# Nanobody replacements at the surface of coiled-coil domain-containing protein 25

An arginine on a strand of coiled-coil domain-containing protein 25 stood out at the binding site: the starting nanobody reached it with all three complementarity-determining regions (CDRs). Every structure and binding effect described here was computed, and none was measured.

Target sequence: MVFYFTSSSVNSSAYTIYMGKDKYENEDLIKYGWPEDIWFHVDKLSSAHVYLRLHKGEKIEDIPKEVLMDCAHLVKANSIQGCKMNNVNVVYTPWSNLKKTADMDVGQIGFHRQKDVKIVTVEKKVNEILNRLEKTKMERFPDLEAEKECRDHEERNEKKAQIQEMKRREKEEMKKKREMDELRSYSSLMKVENMSSNQDGNDSDEFM

Starting nanobody: EVQLVESGGGLVQAGGSLRLSCVASGIIFSGLILAWYRQPPGNERDWVATIFDGQIRYADSVKGRFTVSRDNAKNTLYLQMNSLEPEDTATYYCWDVINTIWGQGTLVTVSS

Predicted complex (target, then binder):
Amino acid sequence: MVFYFTSSSVNSSAYTIYMGKDKYENEDLIKYGWPEDIWFHVDKLSSAHVYLRLHKGEKIEDIPKEVLMDCAHLVKANSIQGCKMNNVNVVYTPWSNLKKTADMDVGQIGFHRQKDVKIVTVEKKVNEILNRLEKTKMERFPDLEAEKECRDHEERNEKKAQIQEMKRREKEEMKKKREMDELRSYSSLMKVENMSSNQDGNDSDEFM
Amino acid sequence: EVQLVESGGGLVQAGGSLRLSCVASGIIFSGLILAWYRQPPGNERDWVATIFDGQIRYADSVKGRFTVSRDNAKNTLYLQMNSLEPEDTATYYCWDVINTIWGQGTLVTVSS
């Protein structure tokens, strides 16, 4: 079972947050994460895995501060030890930076690039944040593999459409360039013809 | 391609009723978590309601006046708005929570 929450920013954007129920669900979430997902976890303690789904084209630096804090508070609240502590560090990184190797146990995870792991501190529990998120909570039994395949399929279709449009624009630009070069060639022939028929007239312009 | 298209907006007098529709295409409708949001003129976009299967949540400001429903055979989400007030004037948006996709919006104007 996967829990889904919604977070909003002052710029009229809404974000999806999702969280696995237990460590076995978390293994599936790691396997079928999206390139747009940002993973959140309490540093050095056991906790839920919380994911923030970014809008297409957004980067980890683009996360609104209010949304970032919603995710951090949620993961802290879902840590057996962390929920009782103050000044808890929460780490976050793109899903693509998560490293899961065959020799790792359930619940173990590494990173491909440590420098891409960011930290935010949750000083204390804020009930307003947690209550607001709880009001949006939905419980779902998703087919994670099918959803990821659908997302990947849409991305391939969009890239294919973008390539076709780029080729169409390039063909039109090359056609316009050829037409302009033909006009310039005609204009040059006319100027050469005029120079050949004109006497070398003196330039007696008063401009000198 | 996943698309959401809202319709049913318009001008209505205070105390009146209006039903909005959101038609989803390009995806299995029954698997979606769908939400209604609204953006009053010059203001931020506010959450109105969310539905998935039998799970429905409402913002306090609309509870008891608005009802969300769905017709899976028509891939359509509905928002029935009753006892409308001028404060309900906004552009109403349908949002796909799973795929993070917005519709284009439909304008509702409630005159006093």
């Amino acid at each position: 079972m996967v829990f889904y929450f919604t977070s909003s920013s002052v710029n009229s954007s809404a974000y999806t947050i999702y969280m696995g129920k237990d460590k076995y669900e978390n293994e599936d979430l790691i396997k079928y994460g999206w390139p747009e997902d940002i993973w959140f976890h309490v540093d050095k303690l056991s906790s839920a895995h919380v994911y923030l789904r970014l809008h297409k084209g957004e980067k980890i630096e683009d996360i609104p501060k209010e949304v970032l804090m919603d995710c951090a508070h949620l993961v802290k609240a879902n840590s057996i030890q962390g929920c009782k502590m103050n000044n808890v560090n929460v780490v976050y990184t793109p899903w693509s930076n998560l490293k899961k190797t065959a020799d790792m146990d359930v619940g173990q995870i590494g990173f491909h690039r440590q420098k891409d792991v960011k930290i935010v501190t949750v000083e204390k529990k804020v009930n307003e944040i947690l209550n607001r998120l709880e009001k949006t909570k939905m419980e779902r039994f998703p087919d994670l593999e099918a959803e990821k395949e659908c997302r990947d399929h849409e991305e391939r279709n969009e890239k294919k459409a973008q390539i076709q449009e780029m080729k169409r624009r390039e063909k039109e630009e090359m056609k316009k360039k050829r037409e302009m070069d033909e006009l310039r060639s005609y204009s040059s022939l006319m100027k050469v013809e005029n120079m050949s028929s004109n006497q070398d007239g003196n330039d007696s312009d008063e401009f000198m | 391609e996943v698309q959401l298209v809202e319709s049913g907006g318009g001008l209505v007098q205070a105390g009146g009723s209006l039903r909005l529709s959101c038609v989803a295409s390009g995806i299995i409708f029954s698997g979606l978590i769908l939400a209604w949001y609204r953006q009053p003129p010059g203001n931020e976009r506010d959450w109105v309601a969310t539905i998935f299967d039998g799970q429905i949540r409402y913002a306090d400001s609309v509870k008891g006046r608005f009802t969300v429903s769905r017709d899976n055979a028509k891939n359509t989400l509905y928002l029935q708005m009753n006892s409308l007030e001028p404060e309900d004037t906004a552009t109403y948006y349908c949002w796909d929570v799973i795929n993070t996709i917005w519709g284009q919006g439909t304008l509702v104007t409630v005159s006093s």

Numbering is sequential along each chain and follows no antibody scheme. The arginine, target Arg140, lay on one strand with Met138 and Glu139, which faced the nanobody's CDR2. Nanobody CDR3 met target Tyr4, Ala14, Thr16 and Arg53. Each mutant was made from the best design so far and compared with it.

## 1. Val97 to Leu

Replacing CDR3 Val97 with Leu sharply reduced predicted binding. Valine had rested against target Thr16 and hydrogen-bonded to it through its own backbone, whereas the mutant had no reliable placement. The longer leucine may have crowded this close approach to the strand.

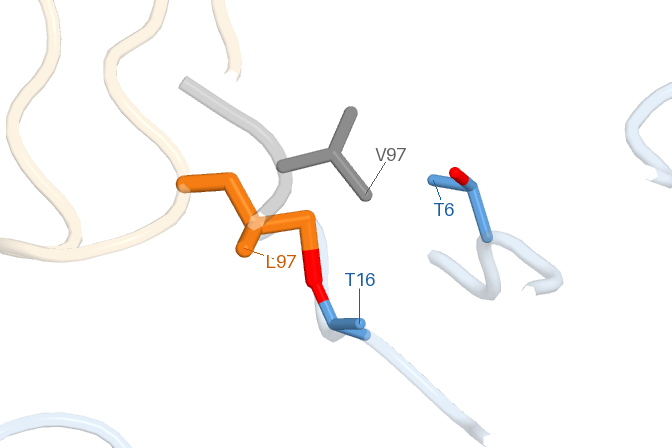
Val97 to Leu beside target Thr6 and Thr16, with the old side chain gray, the new one orange and target residues blue. In every panel, a dashed line is a polar contact in that particular model; the description keeps to bonds found in a majority of the models.

## 2. Ile98 to Trp

With CDR3 Ile98 changed to Trp, the modelled interface deteriorated severely. Isoleucine had fitted against target Tyr4 and Arg140 while its backbone bonded to target Arg53. No dependable complex emerged with tryptophan, whose indole ring was probably too large for that space.

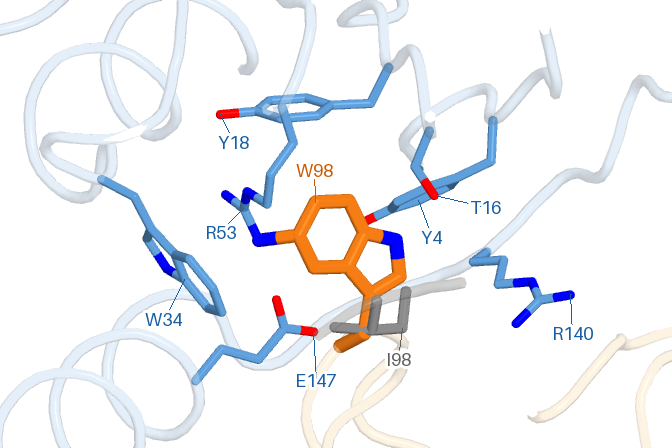
Ile98 to Trp among target Tyr4, Trp34, Arg53 and Arg140.

## 3. Gln55 to Trp

The CDR2 mutant Gln55 to Trp scored far below the starting design. Glutamine had lain along target Met138 and Glu139, hydrogen-bonding to the latter's backbone. The mutant's position was uncertain, perhaps because a rigid ring could not follow the strand as the flexible amide side chain had.

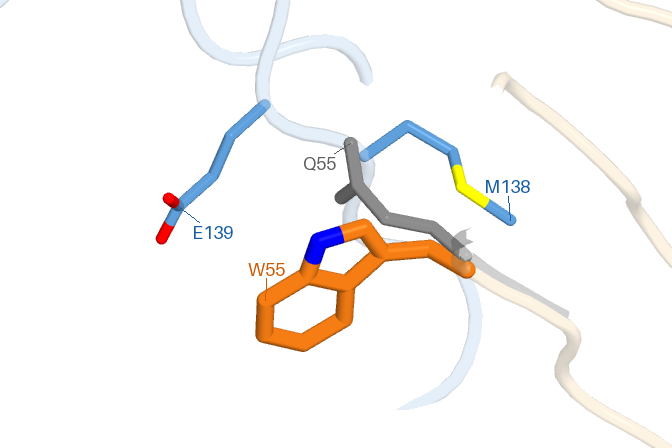
Gln55 to Trp, overlaid on the earlier pose, beside target Met138 and Glu139.

## 4. Asn99 to His

Changing CDR3 Asn99 to His left predicted binding essentially unchanged. Histidine leaned on target Trp34, which asparagine had only grazed. However, nanobody Gln39 lost its hydrogen bond to target Ser12, and nanobody Ile98 lost contact with target Tyr4. Gain and losses may have cancelled, and the replacement was not kept.

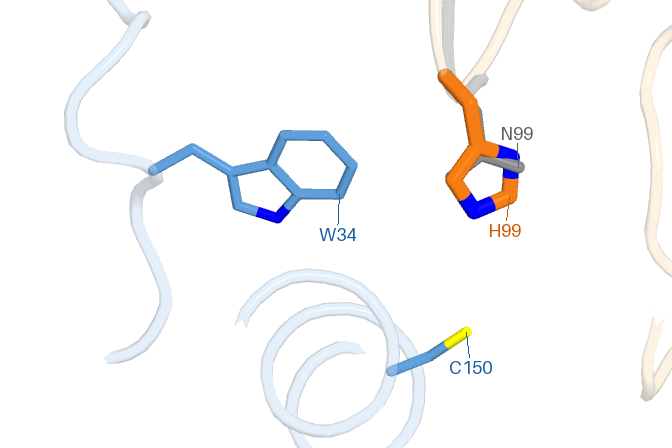
Asn99 to His near target Trp34 and Cys150.

## 5. Gly31 to Phe

Gly31 to Phe, in CDR1, was predicted to diminish binding greatly. The glycine backbone had hydrogen-bonded to target Arg140, but the mutant could not be placed with confidence. Glycine permits unusual backbone angles, so a bulky residue may have strained the loop.

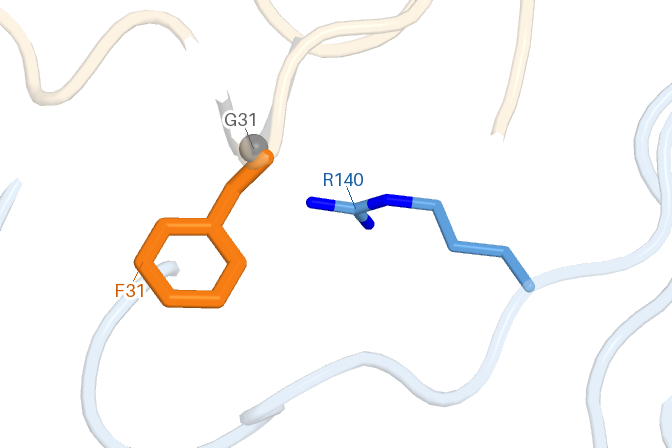
Gly31 to Phe, overlaid on the earlier pose, beside target Arg140.

## 6. Ile28 to Pro

When CDR1 Ile28 became Pro, the modelled interaction got stronger. Neither residue touched the target consistently, and nanobody Gln39 lost its bond to target Ser12, so the contacts did not explain the gain. Proline restricts the backbone and may have steadied the loop. This mutant became the best design so far.

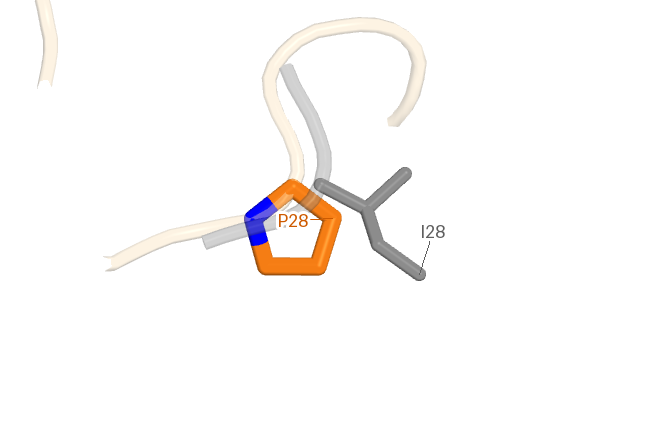
Ile28 to Pro, with no target residue near enough to draw.

## 7. Ile33 to Leu, Ile56 to Val and Ile98 to Pro

Together, Ile33 to Leu (CDR1), Ile56 to Val (CDR2) and Ile98 to Pro (CDR3) greatly reduced predicted binding. Nanobody Ile33 and Ile98 had both contacted target Tyr4 and Arg140, with Ile33 also reaching Met138, which nanobody Ile56 only brushed. No trustworthy arrangement remained. Reshaping both main hydrophobic contacts was a plausible cause, although no replacement was isolated.

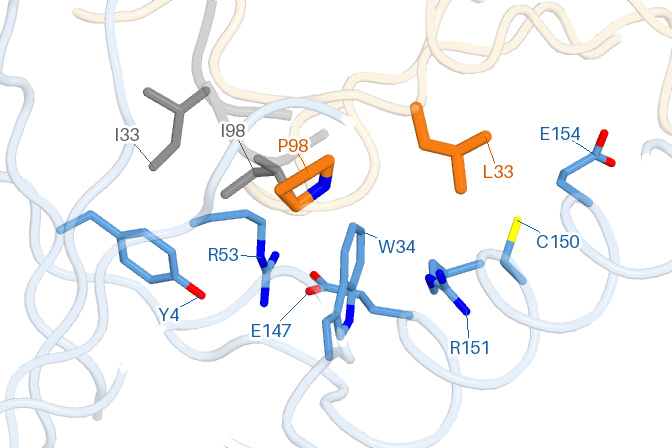
Ile98 to Pro and Ile33 to Leu, with target Tyr4, Trp34, Arg53 and Glu147.

## 8. Thr100 to Gln

Thr100 to Gln, in CDR3, improved the modelled interface. Threonine had simply rested on target Arg53. Glutamine hydrogen-bonded to the backbones of target Thr16, Arg53 and Leu54, and lay against Thr16, Arg53 and His55. Its longer reach, ending in an amide that both donates and accepts hydrogen bonds, appeared to suit this exposed backbone. It was carried forward alongside Pro28.

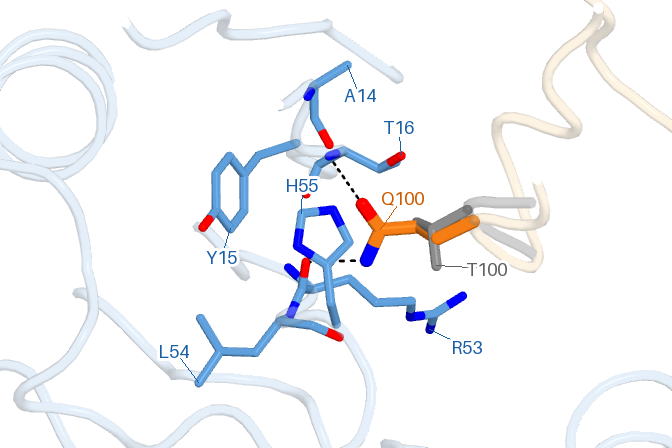
Thr100 to Gln beside target Thr16, Arg53, Leu54 and His55.

## 9. Ile33 to Val, Ile98 to Arg and Gln100 to Met

A mutant combining Ile33 to Val in CDR1 with Ile98 to Arg and Gln100 to Met in CDR3 scored far below the best design so far. Its placement was unresolved. Valine shortened a contact with target Tyr4, Met138 and Arg140, arginine brought positive charge near target Arg53 and Arg140, and methionine lacked the amide that had bonded to the target backbone. Any of these could have contributed.

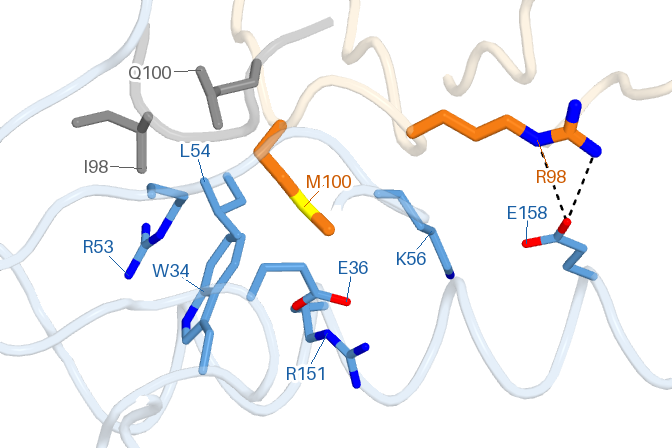
Gln100 to Met and Ile98 to Arg, with target Trp34, Glu36, Arg53 and Leu54.

## 10. Phe52 to Trp, Val97 to Ala and Asn99 to Gly

Phe52 to Trp in CDR2, with Val97 to Ala and Asn99 to Gly in CDR3, was predicted to boost binding. Phenylalanine had contacted target Met138 and Arg140. Tryptophan kept Met138 and, having a ring NH, could hydrogen-bond to the target Glu139 backbone. Alanine retained the backbone bond to target Thr16 without valine's packing, while glycine, like asparagine, hardly met target Trp34.

Elsewhere, nanobody Pro28 reached target Cys150, and nanobody Arg57 gained a bond to the target Thr136 backbone. Nanobody Thr50 and Gln55 drew away from target Met138, and Gln55 gave up its bond to target Glu139, a role that Trp52 seemed to inherit. No single replacement could be credited, and all three were carried forward.

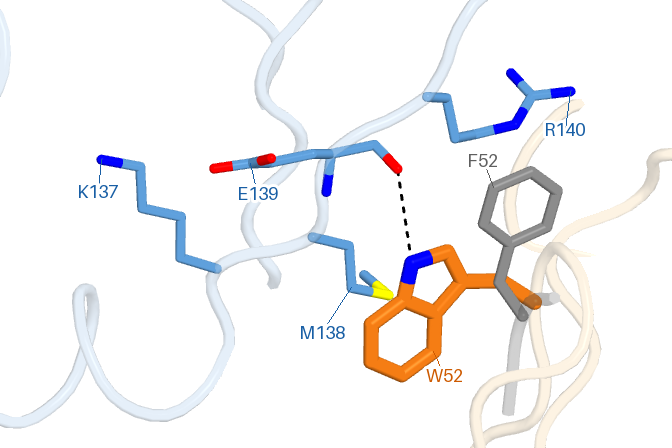
Phe52 to Trp along target Lys137, Met138, Glu139 and Arg140.

## 11. Gln100 to Val

The modelled interaction got much weaker when CDR3 Gln100 became Val. In the best design so far, glutamine bonded to the target Arg53 backbone and lay against Arg53 and His55. The mutant bound in a different orientation, with valine on target Ala146. A short, nonpolar side chain apparently could not hold the original site.

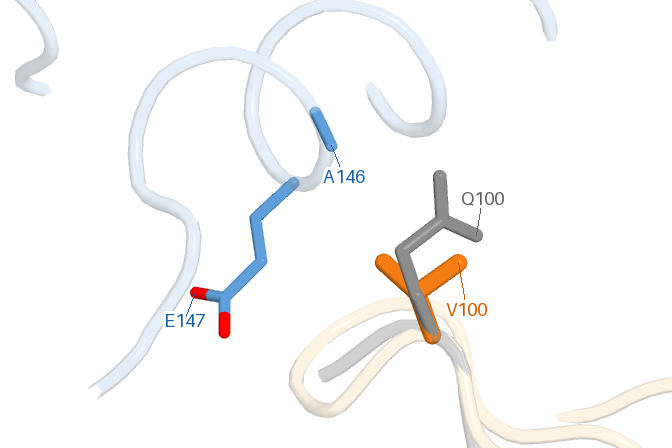
Gln100 to Val near target Ala146 and Glu147, with the old nanobody overlaid on the new pose.

## 12. Thr50 to Trp, Ala97 to Ile and Gly99 to Asp

Combining Thr50 to Trp (CDR2) with Ala97 to Ile and Gly99 to Asp (CDR3) made the modelled interface deteriorate sharply. Nanobody Thr50 and Gly99 had only skimmed target Met138 and Trp34, respectively, while Ala97 had bonded to target Thr16. The mutant found no convincing position. Crowding at nanobody position 97 would agree with the Leu97 result, but the other replacements might equally have been responsible.

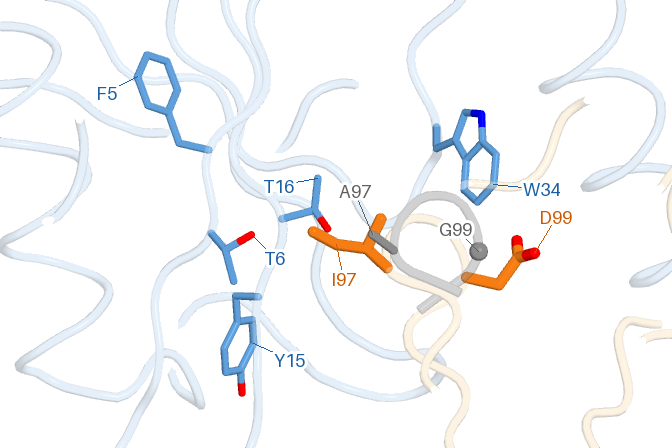
Ala97 to Ile and Gly99 to Asp, overlaid on the earlier pose, near target Thr6, Tyr15, Thr16 and Trp34.

## 13. Gly31 to Tyr

Replacing CDR1 Gly31 with Tyr reduced predicted binding. The backbone bond to target Arg140 survived, and nanobody Ile27 gained contact with target Cys150, so the contacts did not account for the decline. As with phenylalanine, a ring here may have cost the loop some conformational freedom.

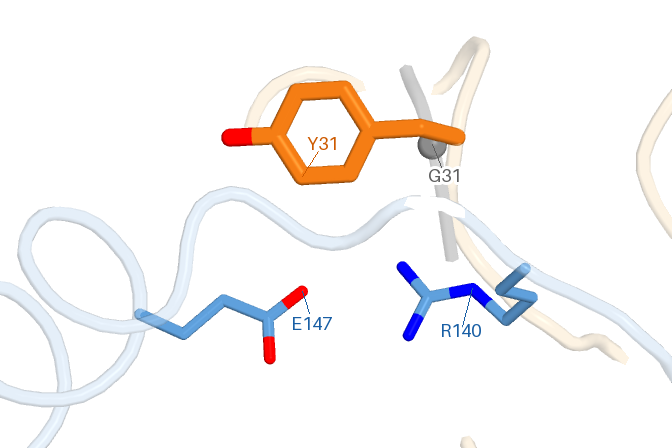
Gly31 to Tyr beside target Arg140 and Glu147.

## 14. Pro28 to Tyr, Gly31 to Tyr and Asp53 to Ser

With Pro28 to Tyr and Gly31 to Tyr in CDR1, plus Asp53 to Ser in CDR2, predicted binding was about unchanged. Nanobody Tyr28 kept the contact with target Cys150, Tyr31 kept the backbone bond to target Arg140, and Ser53 remained peripheral. Nanobody Glu1 gained a backbone bond to target Glu154 but approached the like-charged target Glu158, and nanobody Gln100 lost its bond to target Arg53. The accompanying replacements apparently offset the cost of Tyr31, but the mutant was not retained.

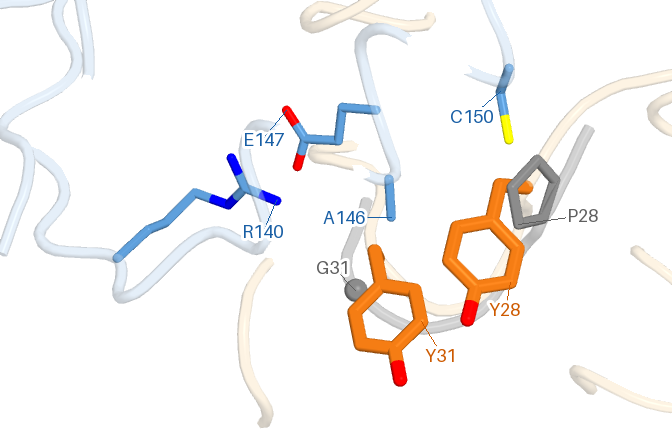
Pro28 to Tyr and Gly31 to Tyr near target Arg140, Ala146, Glu147 and Cys150.

## 15. Gly99 to Arg

The CDR3 mutant Gly99 to Arg scored level with the best design so far. Both residues made only marginal contact with target Trp34, and nanobody Pro28 slipped off target Cys150. The position was probably exposed enough to accept a long, charged side chain without benefit, and glycine stayed.

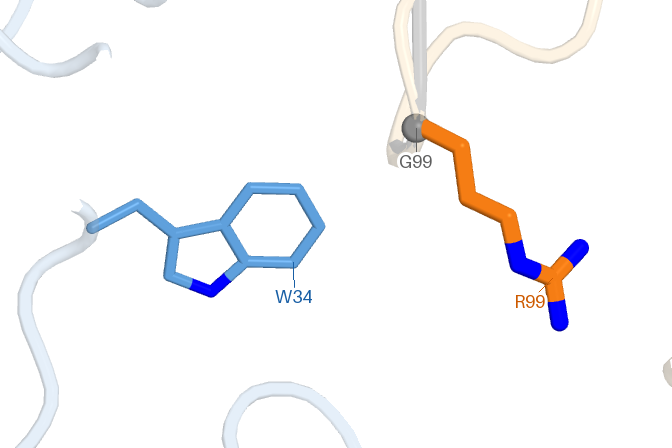
Gly99 to Arg near target Trp34.

## 16. Gln100 to Tyr

Changing CDR3 Gln100 to Tyr was predicted to diminish binding severely. Glutamine had fitted against target Arg53 and His55, whereas the mutant lacked a credible binding mode. Tyrosine can form hydrogen bonds, but its rigid ring probably could not present a polar group where the amide had sat.

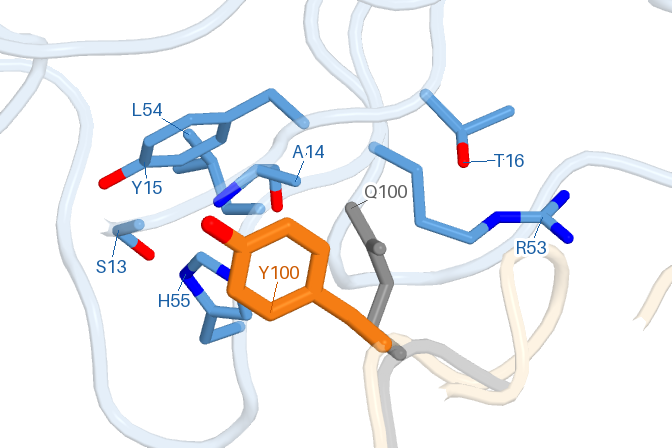
Gln100 to Tyr, overlaid on the earlier pose, near target Thr16, Arg53, Leu54 and His55.

## 17. Trp52 to Arg, Arg57 to Thr and Ile98 to Leu

Trp52 to Arg and Arg57 to Thr in CDR2, with Ile98 to Leu in CDR3, left the modelled interaction far weaker. Nanobody Trp52 had engaged target Met138 and Glu139, Arg57 had bonded to the backbone of target Lys135, Thr136 and Lys137, and Ile98 had met target Tyr4 and Arg140. With all three altered, the complex was poorly defined, and their separate effects remained unknown.

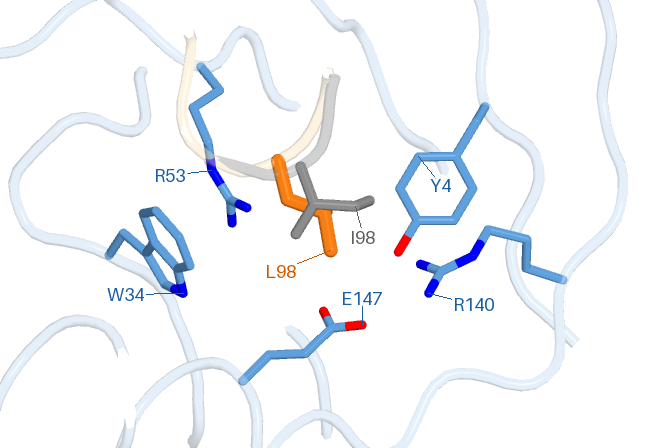
Ile98 to Leu, overlaid on the earlier pose, among target Tyr4, Trp34, Arg53 and Arg140.

## What the target favored

The best design overall was mutant 10, carrying Pro28, Trp52, Ala97, Gly99 and Gln100. It scored far above the starting nanobody, with a confidently predicted interface.

Final nanobody: EVQLVESGGGLVQAGGSLRLSCVASGIPFSGLILAWYRQPPGNERDWVATIWDGQIRYADSVKGRFTVSRDNAKNTLYLQMNSLEPEDTATYYCWDAIGQIWGQGTLVTVSS

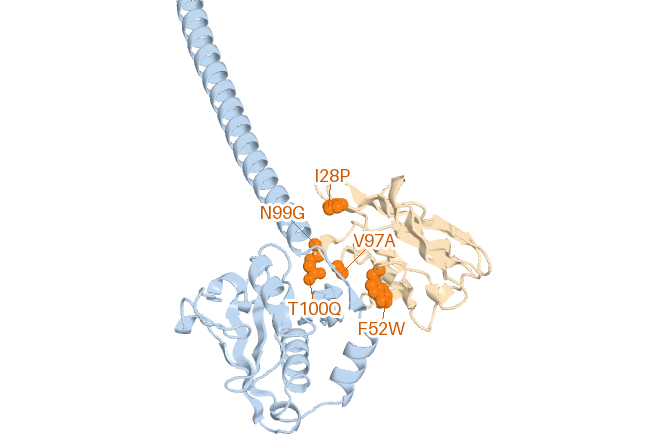
The final complex, with the target pale blue, the nanobody pale orange and side chains that differ from the start as orange spheres.

The predictions favored compact hydrophobic side chains, nanobody Ile33 and Ile98, against target Tyr4 and Arg140. Nanobody Trp95, Tyr37 and Trp102 covered target Ala14 with aromatic rings, although these were never varied. Exposed target backbone suited hydrogen-bonding side chains: nanobody Gln100 at target Arg53 and, with less direct evidence, nanobody Trp52 at target Glu139 and nanobody Arg57 along target Lys135 to Lys137.

Small residues were preferred at nanobody positions 31 and 97, whose backbones bonded to target Arg140 and Thr16. Proline helped at nanobody position 28, while position 99 was permissive. The predictions argued against Trp at nanobody positions 55 and 98, Leu at 97, an aromatic ring introduced alone at 31, and Val or Tyr at 100.